User: The target is a UTRA domain-containing protein from Pseudonocardiaceae: MLTVHQVRLRHEDELMAIPEVVAVTEHENAEMPLIRVFITGRPQRARIPAVLDGYPVEVLIRRKRPF

The starting nanobody, numbered sequentially along its chain, is: QVQLVESGGGLVQAGGSLRLSCAASGRTLSDYVVGWFRQAPGKEREIVGAILVASGKTYYADSVRGRVTISRDYAQNTVYLQMNSLKPEDTAVYYCAAARYYSLDELGSEDLYQYWGQGTQVTVSS

In silico complex, binder last:
Amino acid sequence: MLTVHQVRLRHEDELMAIPEVVAVTEHENAEMPLIRVFITGRPQRARIPAVLDGYPVEVLIRRKRPF
Amino acid sequence: QVQLVESGGGLVQAGGSLRLSCAASGRTLSDYVVGWFRQAPGKEREIVGAILVASGKTYYADSVRGRVTISRDYAQNTVYLQMNSLKPEDTAVYYCAAARYYSLDELGSEDLYQYWGQGTQVTVSS
Repeated sequence: MLTVHQVRLRHEDELMAIPEVVAVTEHENAEMPLIRVFITGRPQRARIPAVLDGYPVEVLIRRKRPF
Repeated sequence: QVQLVESGGGLVQAGGSLRLSCAASGRTLSDYVVGWFRQAPGKEREIVGAILVASGKTYYADSVRGRVTISRDYAQNTVYLQMNSLKPEDTAVYYCAAARYYSLDELGSEDLYQYWGQGTQVTVSS
């Protein structure tokens, strides 16, 4: 069974090859470990896997700003 | 590869509530995003909302925000659409659909989804 860190390392290069993608990270200390794929902006139309090796994949459009 | 069957539709009075079910067989829904769509007579099919089944993260169309909730039950391999404060304009055939990939700006696009149920009729009377 792979950890979320190992899964990120396994898939990072292929995800980073997508032109919209600027970063791939993992969230390991949450109750539900997951992978985050960060993209540059909208519209966001690159189709990203919903799950990788049993871990959910959350797409985020650049860090949310309060303003 | 995955088969989807909607159920729970029927006739309900305005102001009432209804829960629709999307039961899956063949594969676990935990690998998918599941979208709920509806088609009213004479209108194009439109997104109601979607759920990333593994994480539970949900997205809702503006037209239904605050009146619907999408949830899932891993043991039953089922996704639910809870609809409250129903209006006659909610009358439609409701469909569930599943996809292995998603994008934030295509959750409402029918071509994102590879697997579709056959639909369940919801009729809201005044």

Expert: Every structure and binding effect here is computed rather than measured.

User: Does the binder variant L104M/D111W represent an improvement in binding?

Expert: No, a large predicted regression. In the starting binder, L104 lies against target V59 and I61, and D111 forms a salt bridge with target R47. Tryptophan cannot supply that charge, but the variant has no reliable pose to show what changes. The starting design remains the parent.

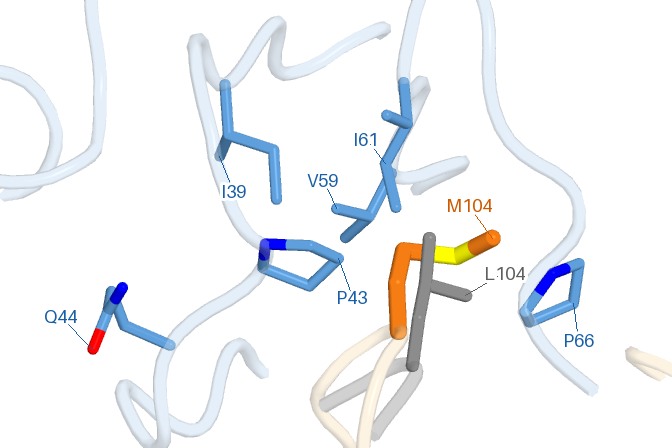
L104M near target Q44, V59 and I61, with the old side chain gray, the new one orange and target residues blue. Throughout, dashed lines are the polar contacts of just the one model drawn; the description keeps to bonds found in a majority of the models.

User: Briefly: Y32F/S55L and binding?

Expert: The pair improves predicted binding and becomes the parent. Binder S55 touches target P56, while the larger L55 also reaches E58, plausibly burying more of that strand. Binder K57 gains a salt bridge to target E58 too. Binder position 32 only grazes target A50 with either ring, though neither substitution is tested alone.

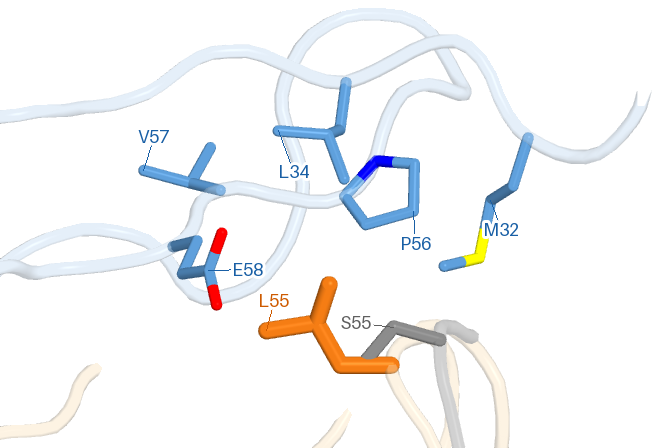
S55L beside target L34, P56 and E58.

User: Explain what Y101M/E106Q does to binding.

Expert: It enhances predicted binding, and both substitutions carry forward. Binder M101 covers target R47, I48 and P49 as tyrosine does, so a ring seems unnecessary there. Binder Q106 gives up glutamate's salt bridge to target R47, but its neutral amide hydrogen-bonds to that arginine and to the target backbone at R45, which may compensate.

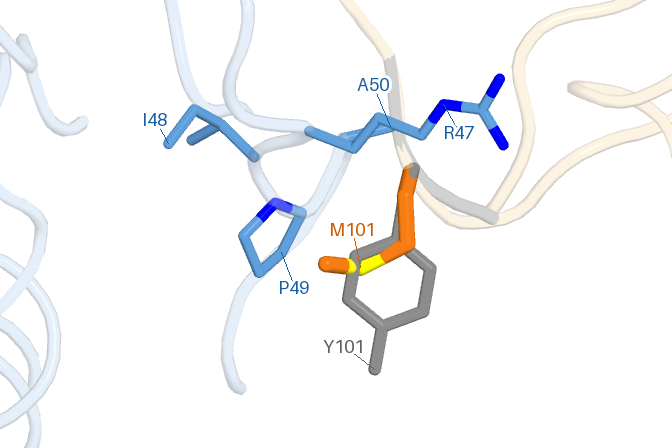
Y101M beside target R47, I48 and P49.

User: With D105Q/D111G, does the binder become less sticky toward the target?

Expert: Yes, it is predicted to be far less sticky, so the parent stays. Binder D105 and D111 pair with target R42 and R47, respectively. Q105 bonds to the target's R42 backbone instead, and G111 keeps only its own backbone bond to R47. Losing both salt bridges together is a likely cost.

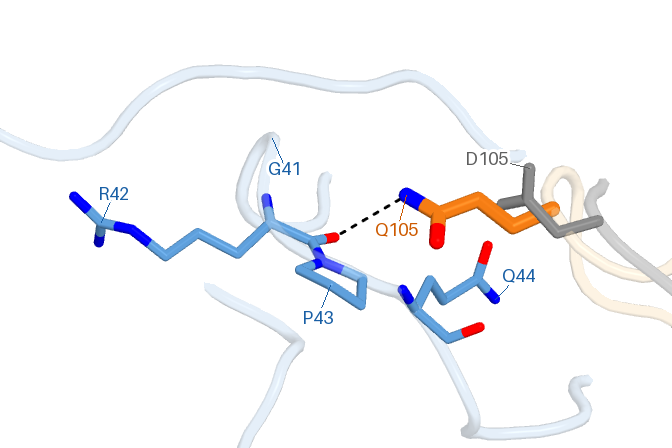
D105Q beside target R42, P43 and Q44.

User: Does L55R/Y102F represent an improvement?

Expert: No, a large predicted regression, with no dependable pose. In the parent, binder Y102 rests against target A50 and V59 and hydrogen-bonds to the backbone of V57 and V59. Phenylalanine lacks the hydroxyl for those bonds, while R55 replaces the nonpolar leucine beside target P56 with a charge. Either could contribute.

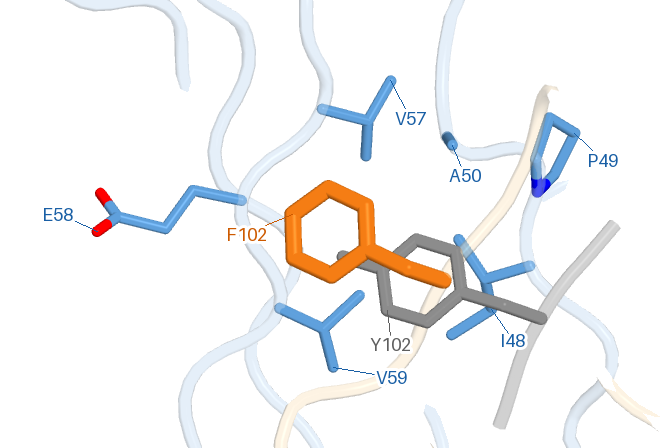
Y102F among target A50, V57 and V59.

User: Briefly: R100L/D105Q and binding?

Expert: This step greatly impairs predicted binding, and the binder adopts a different pose. The backbone bond between binder R100 and target A50 disappears, leaving L100 brushing target I48 and A50. Binder position 105 moves from target R42, P43 and Q44 to L60 and I61. The contacts do not reveal which substitution drives the move.

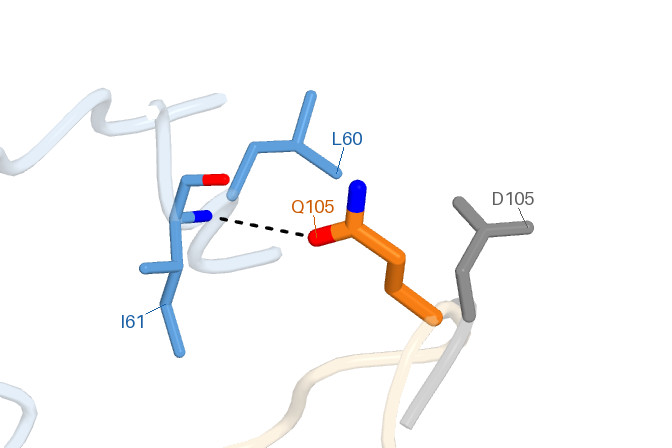
D105Q near target L60 and I61, with the old binder laid onto the new pose.

User: Explain what K57S/L104Y does to binding.

Expert: It severely impairs modelled binding. The short, neutral S57 loses lysine's salt bridge to target E58. Binder Y104 meets target I61 instead of V59 and lacks leucine's backbone bond to Q44. Binder D105 also loses its bridge to target R42, suggesting that the bulky ring displaces the neighbouring loop residues.

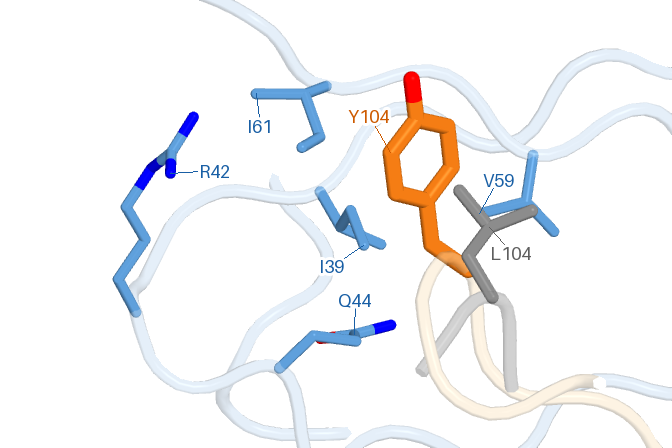
L104Y near target Q44, V59 and I61.

User: With L55H/Q106Y, does the binder become less sticky?

Expert: Yes, far less sticky by prediction, and no convincing pose emerges. Histidine is more polar than the binder leucine lying on target P56 and E58, and tyrosine may be too bulky to reproduce glutamine's hydrogen bonds to target R45 and R47. Both explanations are tentative.

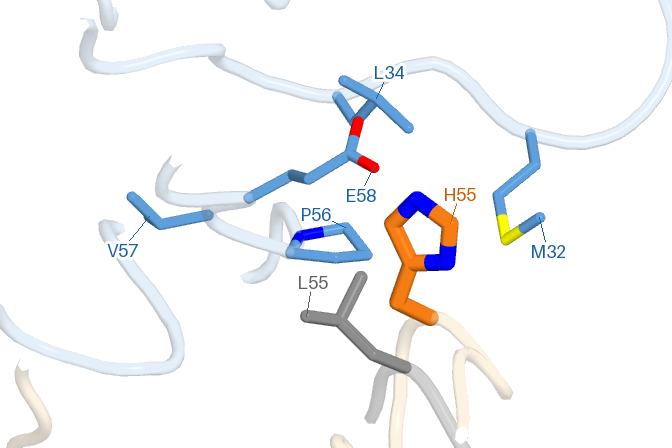
L55H beside target L34, P56 and E58.

User: Is D105E/L112E an improvement?

Expert: No, a large predicted regression. Binder E112 replaces leucine's packing against target R47 with a salt bridge, but binder Q106 loses its hydrogen bonds to target R45 and R47. E105 keeps aspartate's charge yet leaves target R42 for I61. The new charge pair apparently cannot offset the disruption around it.

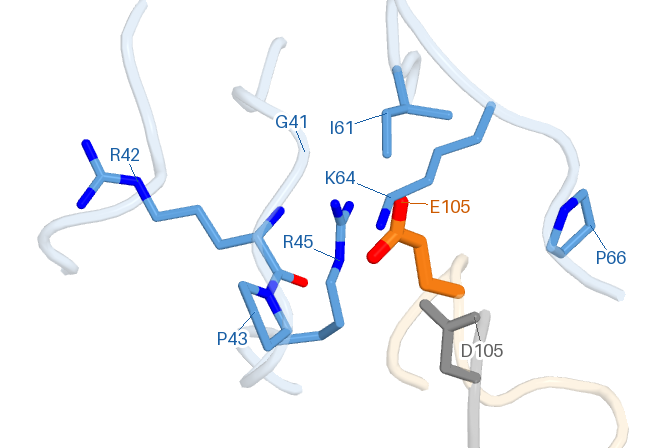
D105E near target R42, P43 and I61.

User: Briefly: Y102I/D105L and binding?

Expert: The pair sharply impairs predicted binding, and the binder cannot be placed with confidence. Isoleucine lacks the ring and hydroxyl that binder Y102 presents to target A50, V57 and V59. Leucine cannot replace binder D105's salt bridge to target R42. Hydrophobic bulk seems a poor substitute for these polar interactions.

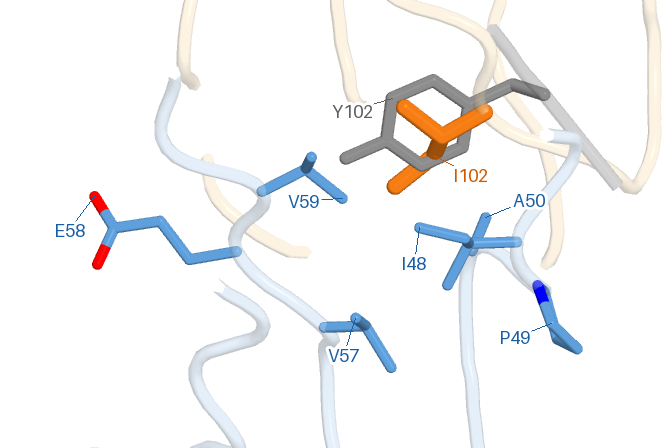
Y102I among target A50, V57 and V59.

User: Explain what Y102L/L104F does to binding.

Expert: It greatly impairs predicted binding, again leaving the pose unresolved. In the parent, both binder positions touch target V59. Leucine removes the hydroxyl that can bond to that strand, and phenylalanine may crowd it. Each replacement of binder Y102 so far loses the pose, which suggests an anchoring role.

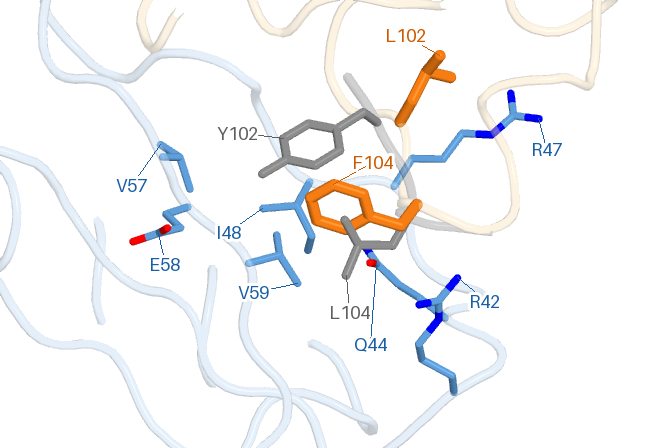
Y102L/L104F near target Q44, I48 and V59, with the variant laid onto the parent's pose.

User: With S103N/D111W, does the binder become less sticky?

Expert: Yes, it is computed to be much less sticky. Binder N103 bonds to the target backbone at A46, whereas serine bonds at Q44. W111 hardly reaches target R47, losing aspartate's salt bridge and backbone bond. Binder D105 also loses its bridge to target R42, so a looser hold on both arginines may explain the drop.

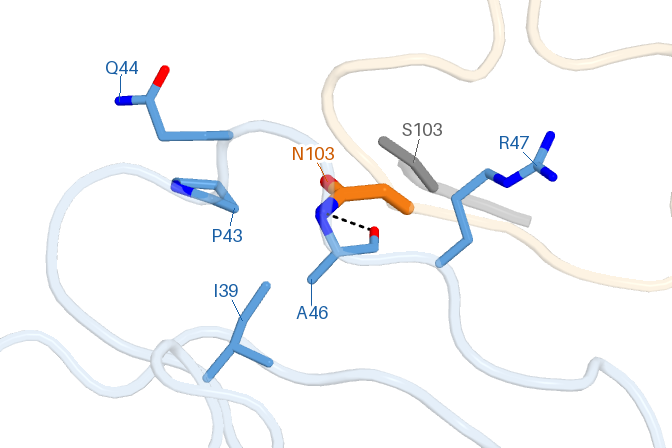
S103N beside target Q44, A46 and R47.

User: Does V33A/D105G represent an improvement?

Expert: No, a predicted regression, though milder than the preceding ones. Binder position 33 only skims target A50 either way. G105 has no side chain to engage target R42 and P43, and binder L104 loses its backbone bond to target Q44. Glycine may also loosen the loop, despite new packing by its neighbours.

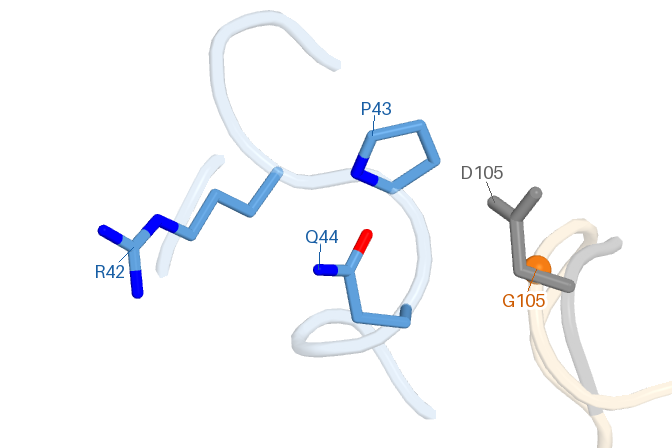
D105G beside target R42, P43 and Q44.

User: Briefly: F32M/L55N and binding?

Expert: This step strongly impairs predicted binding. The polar N55 keeps leucine's contact with target P56 but loses E58. Binder position 32 still scarcely meets target A50, and binder D31 gains contact with target V51. Less nonpolar coverage may matter, but these small changes do not explain so large a drop.

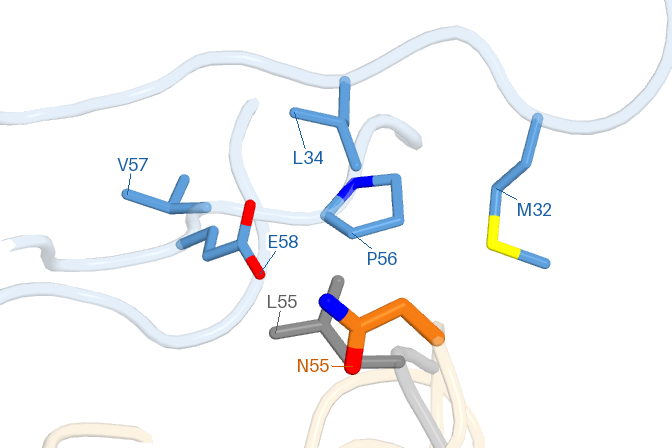
L55N beside target L34, P56 and E58.

User: Explain what D105L/D111R does to binding.

Expert: It heavily impairs predicted binding. Binder L105 leaves target R42 for I61, and R111 has little contact with target R47, plausibly because like charges repel. Both salt bridges vanish, along with the hydrogen bonds from binder S103 and L104 to target Q44.

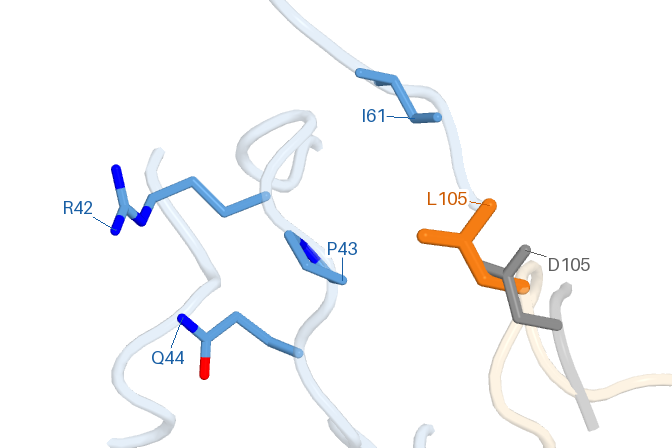
D105L near target R42, Q44 and I61.

User: With L104P/D105Q, does the binder become less sticky?

Expert: No, it is predicted to be stickier, and this becomes the parent. Proline cannot donate a backbone hydrogen bond, and binder position 104 loses its bond to target Q44, but now touches I61 as well as V59. Binder Q105 trades the bridge to target R42 for a bond to the G41 backbone and packing against G41, Q44 and I61.

Binder S103 and Q106 find new target backbone partners at A46 and Q44, respectively, and binder L55 reaches target L34. Since D105Q also appears in two losing pairs, proline may shape the loop in a way that suits glutamine, though its own effect is not isolated.

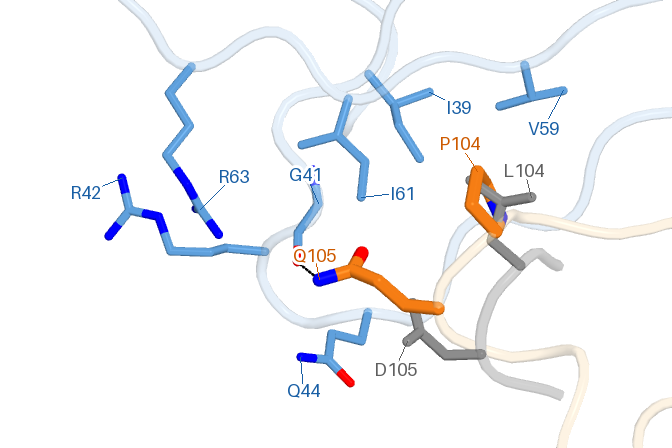
L104P/D105Q among target G41, Q44, V59 and I61.

User: Is K57M/P104T an improvement?

Expert: No, a large predicted regression, with a shifted pose. Binder M57 lies against target M32 and P56 in place of lysine's salt bridge to E58. T104 leaves target V59 and I61 to hydrogen-bond with E58, and binder L55 loses target L34 and E58. Removing both a charge pair and proline's rigidity may let the binder slide.

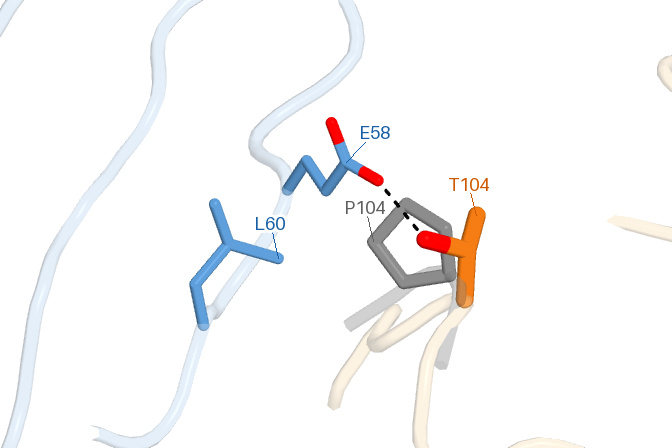
P104T near target E58 and L60, with the old binder laid onto the new pose.

User: Briefly: S30D/S103R and binding?

Expert: The pair greatly impairs predicted binding. Binder D30 loses serine's faint contact with target V51. R103 stretches across target P43, V59 and I61 instead of bonding to A46. The long side chain may unseat the binder, since its K57 loses the bridge to target E58 and its Y102 the bond to target V57.

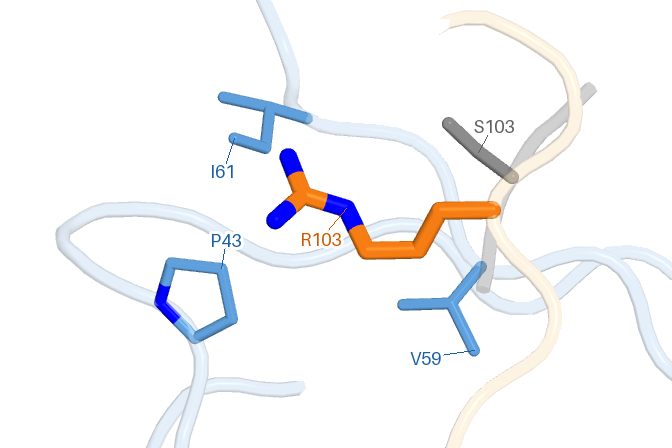
S103R near target P43, V59 and I61, with the old binder laid onto the new pose.

User: Which design is best overall?

Expert: The Y32F/S55L/Y101M/L104P/D105Q/E106Q variant, which has a confidently modelled interface and far better predicted binding than the start. Its sequence is: QVQLVESGGGLVQAGGSLRLSCAASGRTLSDFVVGWFRQAPGKEREIVGAILVALGKTYYADSVRGRVTISRDYAQNTVYLQMNSLKPEDTAVYYCAAARMYSPQQLGSEDLYQYWGQGTQVTVSS

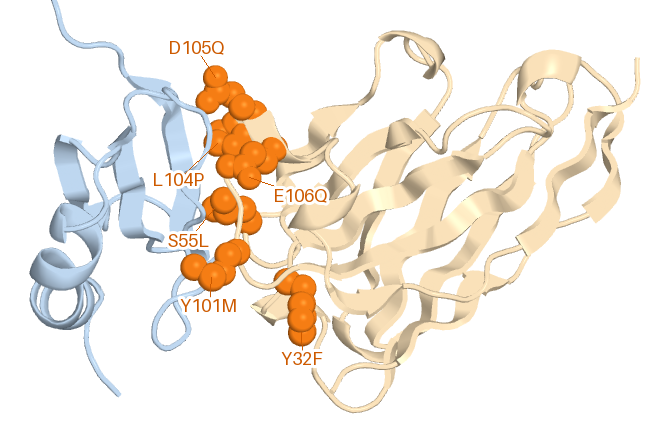
The final complex, with the target pale blue, the binder pale orange and side chains that differ from the start as orange spheres.

User: What does this target want from a binder?

Expert: The predictions favor a CDR3 loop that combines hydrogen bonds to the target backbone with compact nonpolar packing. Binder Y102 appears central, bonding to target I48, V57 and V59 with its ring against A50 and V59. Beside it, binder R100 pairs backbones with target A50, and M101 covers target R47 through P49. A small serine at binder position 103, proline at 104 against target V59 and I61, and glutamines at 105 and 106 suit the rest of this surface. Target R47 is best served by binder D111's negative charge, with Q106 and L112 alongside.

In CDR2, the predictions favor a nonpolar leucine at 55 over target L34 and P56, and a positive lysine at 57 opposite target E58.

They disfavor replacing binder Y102, removing the charge at 57 or 111, putting polar residues at 55, and adding bulk at 103 or 104. Giving up binder D105 pays only as glutamine together with P104. Because every step changes two positions, these preferences are inferred from pairs and may depend on the surrounding loop.